The surface that this antibody Fv covers on the Synergistales toxin YoeB is a patch of β-strands flanked by helices, where aromatic side chains lie among arginines and beside a short acidic stretch.

The target sequence is: MHDGLWRVFYTKEALKDRERGIERGWGEKIRSIERALRENPYAPPGEKLVGEFKGAYSKRINRQHRVVYQILEEDRAVKVVSAWSHYE

The starting design is: VH: EVQLVESGGGLVQPGGSLRLSCAASGFIPIQSEENWVRQAPGKGLEWVANITQLFGDTYYVDSVRGRFTISRDNAKNSLYLQMNSLRAEDTAVYYCAREEVFKDRGLLIGMAYWGQGTLVTVSS VL: DIQMTQSPSTLSASVGDRVTITCRASQSIRKLLAWYQQKPRKAPKLLIYKASILQSGVPSRFSGSGSGTEFTLTISSLQPDDFATYYCQQYYSFPLTFGGGTKVEIK

Predicted structure:
Amino acid sequence: MHDGLWRVFYTKEALKDRERGIERGWGEKIRSIERALRENPYAPPGEKLVGEFKGAYSKRINRQHRVVYQILEEDRAVKVVSAWSHYE
Amino acid sequence: EVQLVESGGGLVQPGGSLRLSCAASGFIPIQSEENWVRQAPGKGLEWVANITQLFGDTYYVDSVRGRFTISRDNAKNSLYLQMNSLRAEDTAVYYCAREEVFKDRGLLIGMAYWGQGTLVTVSS
Amino acid sequence: DIQMTQSPSTLSASVGDRVTITCRASQSIRKLLAWYQQKPRKAPKLLIYKASILQSGVPSRFSGSGSGTEFTLTISSLQPDDFATYYCQQYYSFPLTFGGGTKVEIK
Repeated sequence: MHDGLWRVFYTKEALKDRERGIERGWGEKIRSIERALRENPYAPPGEKLVGEFKGAYSKRINRQHRVVYQILEEDRAVKVVSAWSHYE
Repeated sequence: EVQLVESGGGLVQPGGSLRLSCAASGFIPIQSEENWVRQAPGKGLEWVANITQLFGDTYYVDSVRGRFTISRDNAKNSLYLQMNSLRAEDTAVYYCAREEVFKDRGLLIGMAYWGQGTLVTVSS
Repeated sequence: DIQMTQSPSTLSASVGDRVTITCRASQSIRKLLAWYQQKPRKAPKLLIYKASILQSGVPSRFSGSGSGTEFTLTISSLQPDDFATYYCQQYYSFPLTFGGGTKVEIK
């Protein structure tokens, strides 16, 4: 009835990242992550980040790339700040 | 600068169908949620349906679920409402309205853009 | 569903009056509430979002406050242009819902 309790939006850079990931064939995984974030951004699997990105979270797309996001409780929203974050 | 223009309203008998369109022009927002909102003559505002631009998820008020379908055409920057099995209670002015995300602060800004509305009359 | 109860339904006032309109949500919507103004045969106009943030181009005599379940729209000194119907609307969860409206008319 009321799916998607959280609203998800992207920064301009994260939208470019999203496009890149989709072009590389990871669109289905990225959409799965988006749906999970809308349902419960705290749900596993995921990592709470430290250091430079303290207070942000990530979910993996593959071994090399991940979606990085902030949870904005007051707005009941998820801000995706990177959607094809760097190779490790 | 953003302009929304609805079309497709008219007179239809109960059980009939109409397709409403909403064309957007001007500055194209990066992200938005798009809505149909209706207002029966002399009555208040009622939200009808929403589609998220980026994800394509749809939501409906209970009274129209299964009868109305919201959709969009990205190439034409247009929003649609397919209305089937129309009832007298669906008689209203139908507005398209867009919510915006203020990306720098991550805020949703209520329905900041509205069309002029198109009248749908469902009568025998 | 979150019900929005708006009061009063009709309000008579004179130019220069301070006008307060209230809106109550059936459960907490935090600050995710908007106020709209509508004149006859016109589309609604967004006045306030996130309970208290004034939309661009809206006169400073309009203000909003509240959080959780209780919200107010205030017009500090009513002007002739302000005779209209006002709606609150929650955008916390679907279905999105409006209050029943408050018609502000000349006394």

All structures and binding effects described here are computed, and only experiments could confirm them. Binder residues are marked HC (heavy chain) or LC (light chain) and numbered sequentially along each chain; unmarked residues belong to the target. Initially, the HC loops cover Arg7 to Tyr10 and the helical residues Leu15, Arg18, Glu34 and Arg38, while the LC mainly faces Glu73 to Arg76.

Trial 1 changes HC Glu99 to Ser in CDR-H3 and LC Arg30 to Asn in CDR-L1. The glutamate forms a salt bridge with Arg7; the arginine engages both the side chain and backbone of Glu73 but lies near Arg76. The pair is predicted to strengthen binding and gives the new working design. HC Ser99 makes no stable contact, while LC Asn30 hydrogen-bonds to the Glu74 backbone. Relief of repulsion from Arg76 may outweigh the lost salt bridges, though neither change is tested alone.

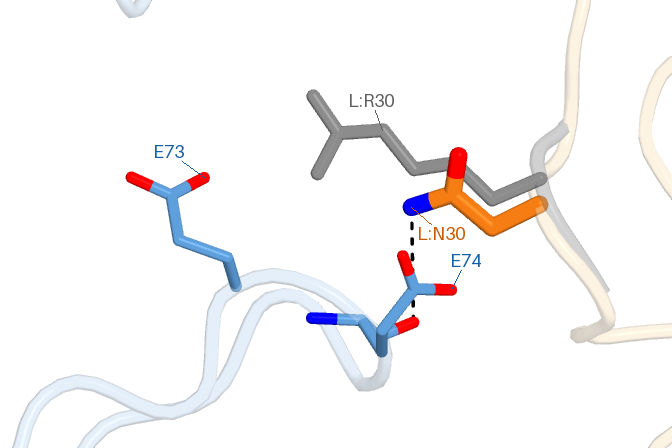
LC Arg30 to Asn beside Glu73 and Glu74, with the old side chain gray, the new one orange and target residues blue. Each close-up shows one of several predicted models, with close polar atoms joined by dashes; some don't hold up in repeat predictions, and the text doesn't count them.

Trial 2 changes HC Ile30 to Ala, LC Leu32 to Thr and LC Tyr92 to Arg, replacing residues that rest against Leu15, Asp75 and Arg76, respectively. The rank hardly moves, and the working design stands. The alanine loses Leu15, but both LC positions keep their partners, which may offset the new positive charge near Arg76.

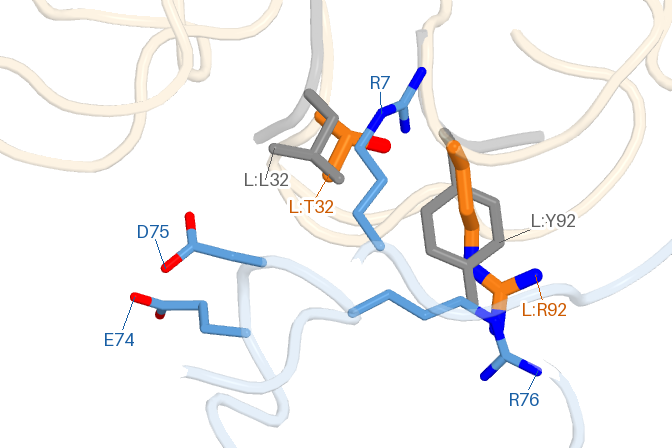
LC Tyr92 to Arg and LC Leu32 to Thr, with Asp75 and Arg76.

Trial 3 changes HC Gln31 to Asp in CDR-H1 and HC Leu54 to Lys in CDR-H2. The glutamine touches Phe9, Tyr10 and Leu15 and hydrogen-bonds to the Tyr10 backbone; the leucine covers Tyr10, Leu15 and Arg18. The variant ranks far lower. Both positions lose nearly all contact, and HC Phe55 leaves Val8, Glu34 and Arg38. Charged groups probably suit this patch poorly because burying them means stripping away water.

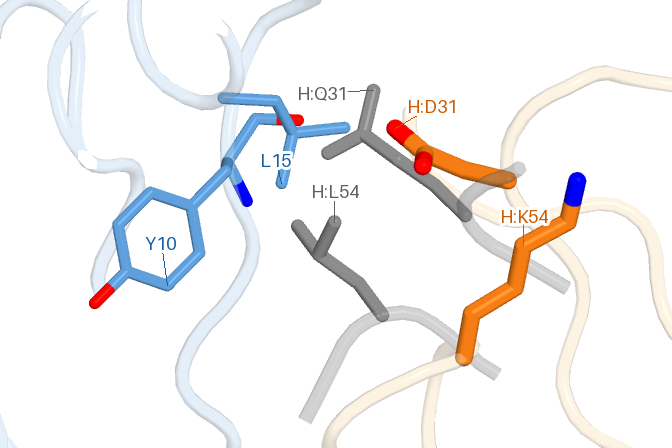
HC Gln31 to Asp and HC Leu54 to Lys near Tyr10 and Leu15, with the old binder overlaid on the new pose.

Trial 4 changes the same HC Gln31 to Asn, together with HC Gly106 to Leu at a CDR-H3 position without stable contact. The combination is predicted to be neutral. The shorter amide retains Phe9 and the Tyr10 backbone bond, and the leucine reaches Phe9 and Lys79, perhaps balancing packing lost around Leu15.

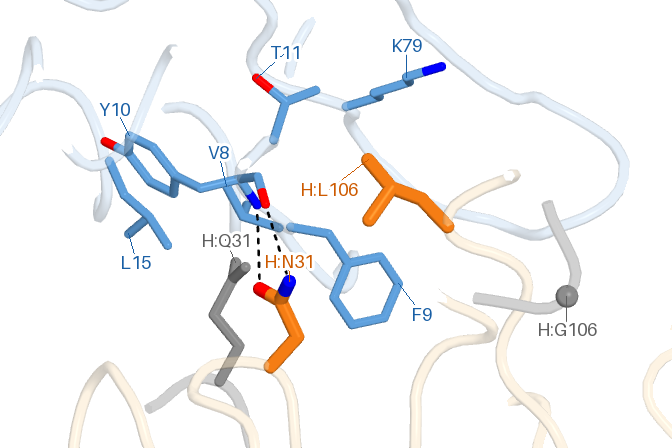
HC Gln31 to Asn and HC Gly106 to Leu, with Phe9, Tyr10, Leu15 and Lys79.

Trial 5 changes HC Lys103 to Glu and HC Gly106 to Leu, both at CDR-H3 positions with no firm partner. Predicted binding is essentially unchanged. The glutamate only grazes Tyr10 and Lys12; the leucine meets Phe9, Leu72 and Lys79, while HC Ile30 loses Leu15.

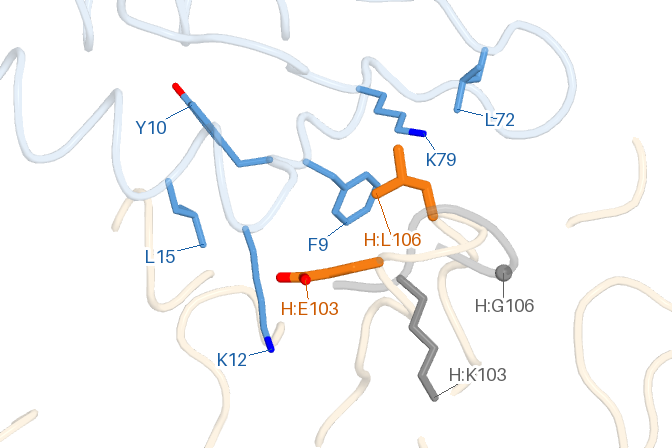
HC Lys103 to Glu and HC Gly106 to Leu, with Phe9, Lys12, Leu72 and Lys79.

Trial 6 pairs HC Glu100 to Val with HC Gly106 to Leu, again replacing residues that lack lasting contact. It ranks about level with the working design. The valine stays unengaged and the leucine lies against Phe9, Tyr10, Thr11 and Lys79, so added contact need not improve a prediction.

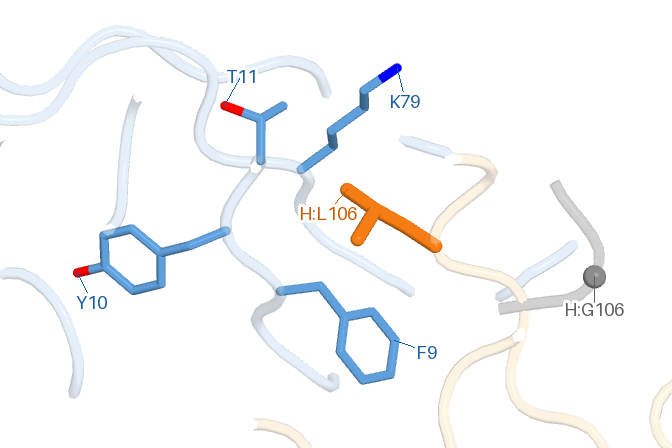
HC Gly106 to Leu near Phe9, Tyr10, Thr11 and Lys79, with the old binder overlaid on the new pose.

Trial 7 changes HC Ile30 to Val, HC Gln53 to Ile and HC Gly106 to Leu. Of the original residues, only HC Ile30 has a steady partner, Leu15. The result is a better predicted binder and becomes the working design. The valine merely brushes Leu15 and the other replacements make no stable contact, although HC Phe102 now meets Phe9. The loops may settle differently, but direct contacts do not explain the gain.

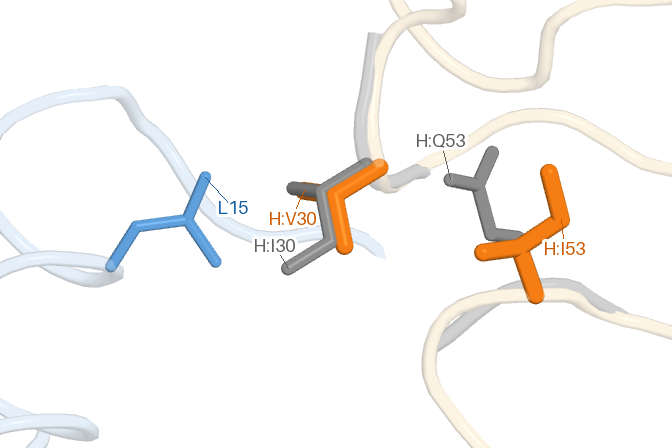
HC Ile30 to Val and HC Gln53 to Ile, with Leu15.

Trial 8 changes HC Glu33 to Arg, HC Leu107 to Tyr and LC Phe94 to Leu. The glutamate forms a salt bridge with Arg7, HC Leu107 touches Phe9 and Asp75, and the phenylalanine skims His2, Leu5 and Arg7. The set is predicted to weaken binding. HC Tyr107 exchanges Asp75 for Arg7, and LC Leu94 disengages. HC Arg33 puts a positive charge against Arg7, the likeliest cause.

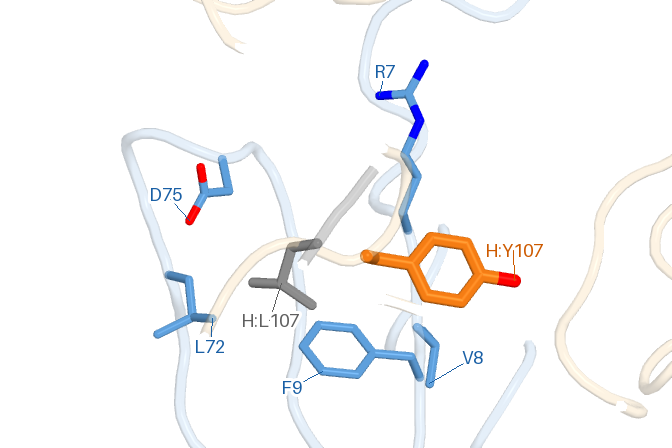
HC Leu107 to Tyr, with Arg7, Phe9 and Asp75.

Trial 9 combines HC Gln31 to Asn, at the Tyr10 backbone contact, with LC Ile53 to Asn, at an unengaged CDR-L2 position. The predicted effect is neutral. HC Asn31 again keeps the backbone bond and Phe9, and HC Val30 takes over Leu15, possibly compensating for the shorter side chain.

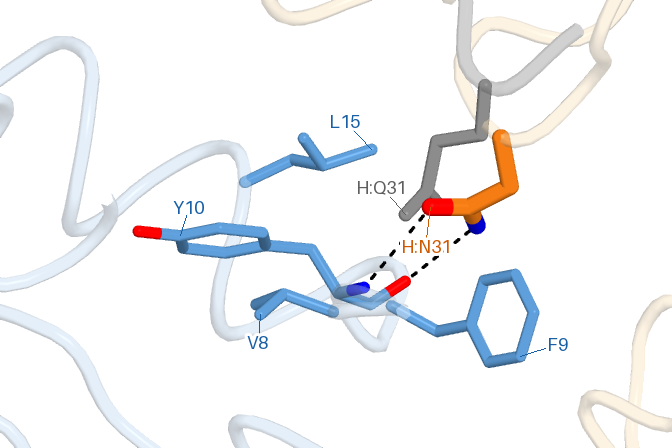
HC Gln31 to Asn, with Phe9, Tyr10 and Leu15.

Trial 10 changes HC Tyr59 to Glu, HC Leu107 to Asp and LC Pro95 to Leu. The tyrosine lies on Leu5 and the leucine on Phe9 and Asp75; the proline has no partner. The ranking is similar. The replacements make little or no contact, but the pose shifts, bringing HC Leu106 onto Phe9 and LC Phe94 onto Trp6, which may cover the losses.

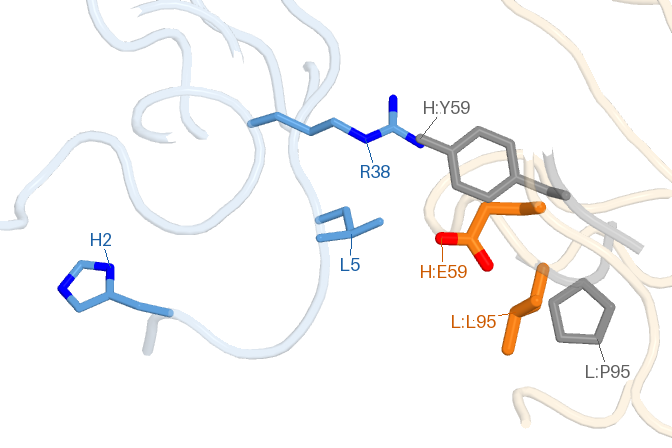
HC Tyr59 to Glu and LC Pro95 to Leu, with His2, Leu5 and Arg38.

Trial 11 changes HC Phe55 to Glu, LC Leu32 to Gln and LC Tyr92 to Asp. The phenylalanine sits among Val8, Tyr10, Glu34 and Arg38, the leucine touches Asp75, and the tyrosine hydrogen-bonds to Arg76. This variant is less likely to bind, by the model. In a shifted pose, HC Glu55 pairs with Arg31, LC Asp92 with Arg76 and LC Gln32 with the Asp75 backbone. These polar contacts apparently cannot replace the packing lost by the ring and by CDR-H3.

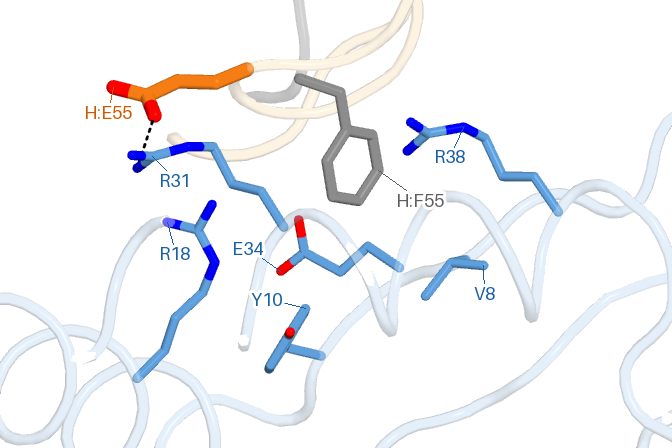
HC Phe55 to Glu, with Val8, Tyr10, Arg31, Glu34 and Arg38.

Trial 12 changes HC Pro29 to Ser, where there is no stable contact, and HC Gln31 to Asn, beside Phe9, Tyr10 and Leu15. Predicted binding stays much the same. The Tyr10 backbone bond persists, and HC Leu106 replaces HC Phe102 and HC Leu107 on Phe9, suggesting that CDR-H3 can cover this ring in several ways.

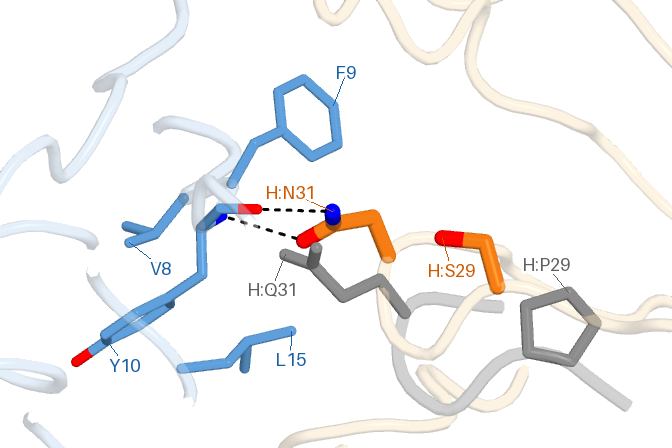
HC Gln31 to Asn and HC Pro29 to Ser, with Phe9, Tyr10 and Leu15.

Trial 13 changes HC Leu54 to His, LC Tyr92 to Ile and LC Phe94 to Tyr. The leucine rests on Tyr10 and Arg18, LC Tyr92 bonds to Arg76, and the phenylalanine skims the target's N-terminal segment. The set is predicted to be deleterious. HC His54 only grazes Arg18, as LC Tyr94 does Arg7, and LC Ile92 touches Arg76 without a hydrogen bond. Either the lost CDR-H2 packing or the lost bond could be responsible.

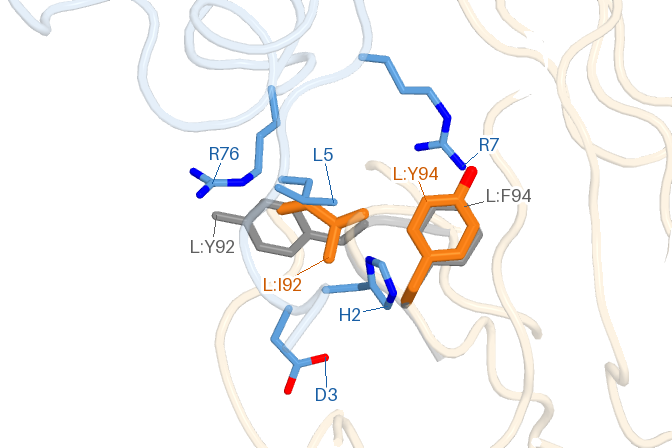
LC Tyr92 to Ile and LC Phe94 to Tyr, with Leu5, Arg7 and Arg76.

Trial 14 joins HC Gln31 to Asn, facing Tyr10, with LC Ser93 to Gly, where the serine brushes His2. The variant is an equally good predicted binder, or nearly so. The glycine makes no contact, while the asparagine preserves the Tyr10 backbone bond, probably the feature that matters at this position.

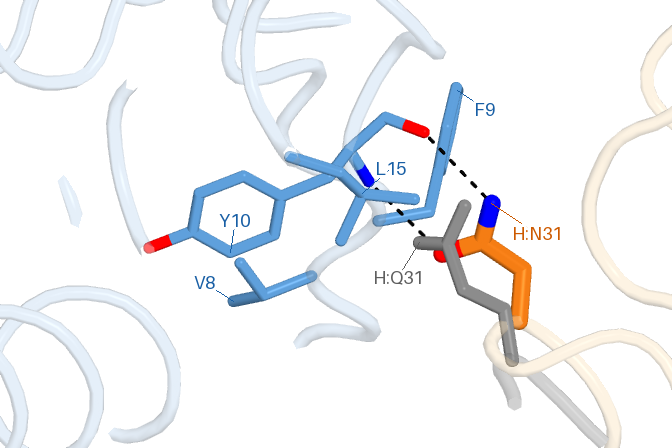
HC Gln31 to Asn beside Val8, Phe9, Tyr10 and Leu15.

Trial 15 changes LC Tyr91 to Leu and LC Phe94 to Leu in CDR-L3. The tyrosine bonds to Arg7 through its own backbone, and the phenylalanine makes only glancing contacts. The pair is predicted to be neutral. LC Leu94 grazes Asp3 and Leu5, and LC Leu91 keeps the bond, as expected of a main-chain interaction.

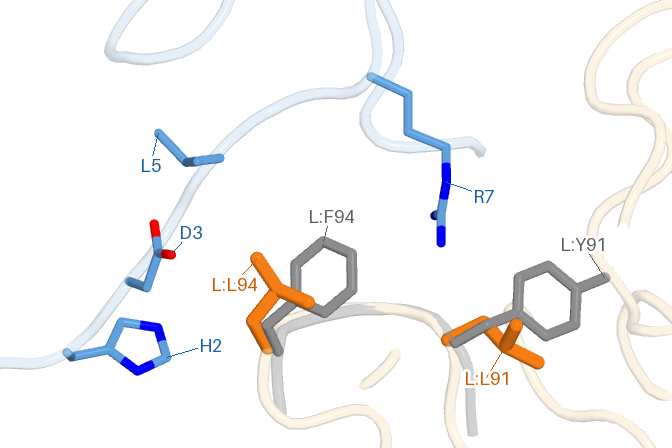
LC Phe94 to Leu and LC Tyr91 to Leu, with Asp3, Leu5 and Arg7.

Trial 16 changes HC Glu33 to Leu, HC Phe55 to Glu and LC Tyr92 to Pro, replacing partners of Arg7, the Val8 and Tyr10 patch, and Arg76, respectively. It is predicted to weaken binding greatly. The pose shifts, and the leucine and proline scarcely reach the target. HC Glu55 pairs with Arg38 but lies near the like-charged Glu34. Disturbing these separate sites together probably explains the size of the loss.

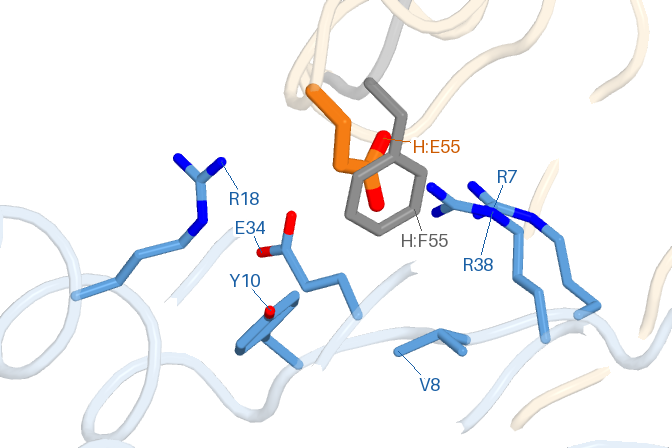
HC Phe55 to Glu, with Val8, Tyr10, Glu34 and Arg38.

Trial 17 changes HC Leu54 to Lys and HC Phe55 to Arg, both over Tyr10, and LC Tyr91 to Ser, at the backbone link to Arg7. The result is a much poorer predicted binder. The serine keeps that link, the lysine pairs with Glu19, and the arginine bonds to the Val8 backbone while touching Tyr10 and Arg18. HC Asp57 also ends up near Glu34. Again, polar contacts seem a poor substitute for hydrophobic cover.

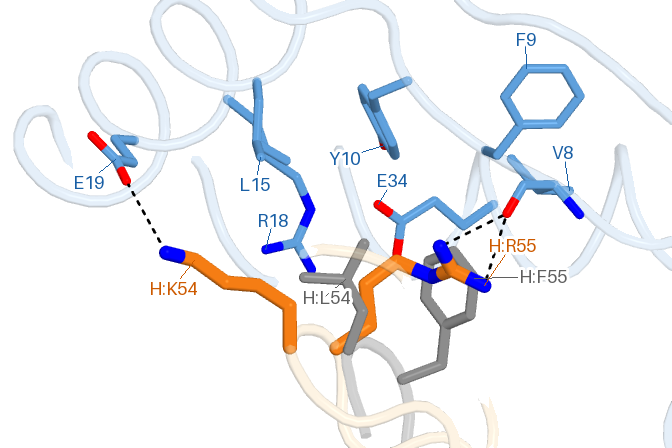
HC Phe55 to Arg and HC Leu54 to Lys, with Val8, Tyr10, Arg18 and Glu19.

Trial 18 changes HC Phe102 to His and LC Tyr91 to Arg, replacing residues that contact Phe9 and Arg7, respectively. The rank is about the same. The histidine leaves Phe9, but HC Leu108 moves onto it, and LC Arg91 keeps the backbone bond, which may explain why its charge is tolerated near Arg7.

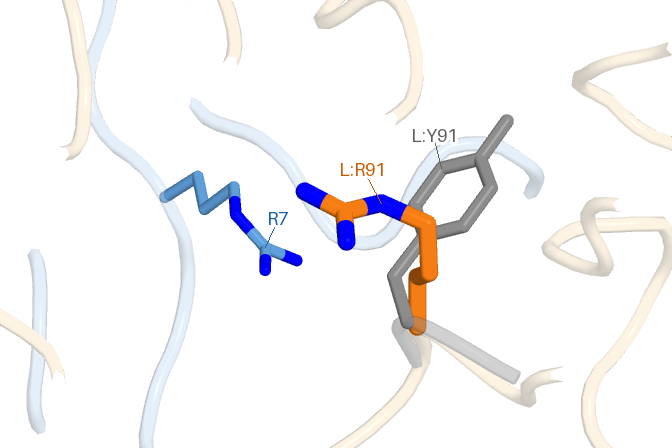
LC Tyr91 to Arg beside Arg7.

The best design overall is that of trial 7, carrying HC Ile30 to Val, HC Gln53 to Ile, HC Glu99 to Ser, HC Gly106 to Leu and LC Arg30 to Asn. It ranks far higher than the start, and its interface is predicted with moderate confidence.

Its sequence is: VH: EVQLVESGGGLVQPGGSLRLSCAASGFIPVQSEENWVRQAPGKGLEWVANITILFGDTYYVDSVRGRFTISRDNAKNSLYLQMNSLRAEDTAVYYCARSEVFKDRLLLIGMAYWGQGTLVTVSS VL: DIQMTQSPSTLSASVGDRVTITCRASQSINKLLAWYQQKPRKAPKLLIYKASILQSGVPSRFSGSGSGTEFTLTISSLQPDDFATYYCQQYYSFPLTFGGGTKVEIK

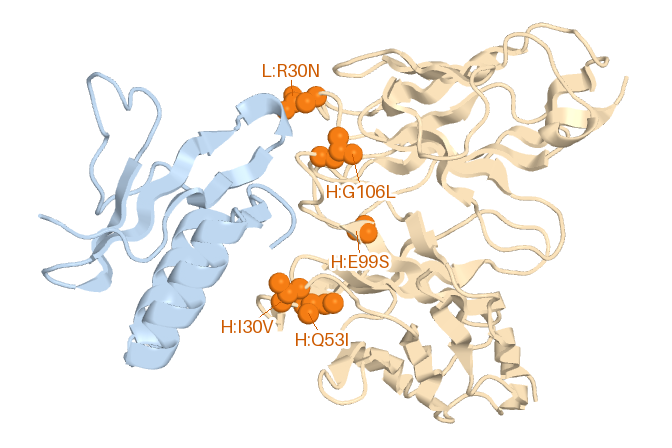
The final complex, with the target pale blue, the binder pale orange and side chains that differ from the start as orange spheres.

Because every trial combines changes, preferences at single positions remain inferences. The predictions favor hydrophobic side chains at HC 54 and HC 55 over Tyr10, an uncharged amide at HC 31 for the Tyr10 backbone, and an acid at HC 33 opposite Arg7. They also favor asparagine over arginine at LC 30 and are consistent with keeping LC Tyr92 against Arg76. Phe9 can be covered by various nonpolar CDR-H3 residues, and LC 91 accepts quite different side chains. They disfavor a positive charge at HC 33 and, most consistently, charged replacements at HC 54 or HC 55, even when these form new salt bridges.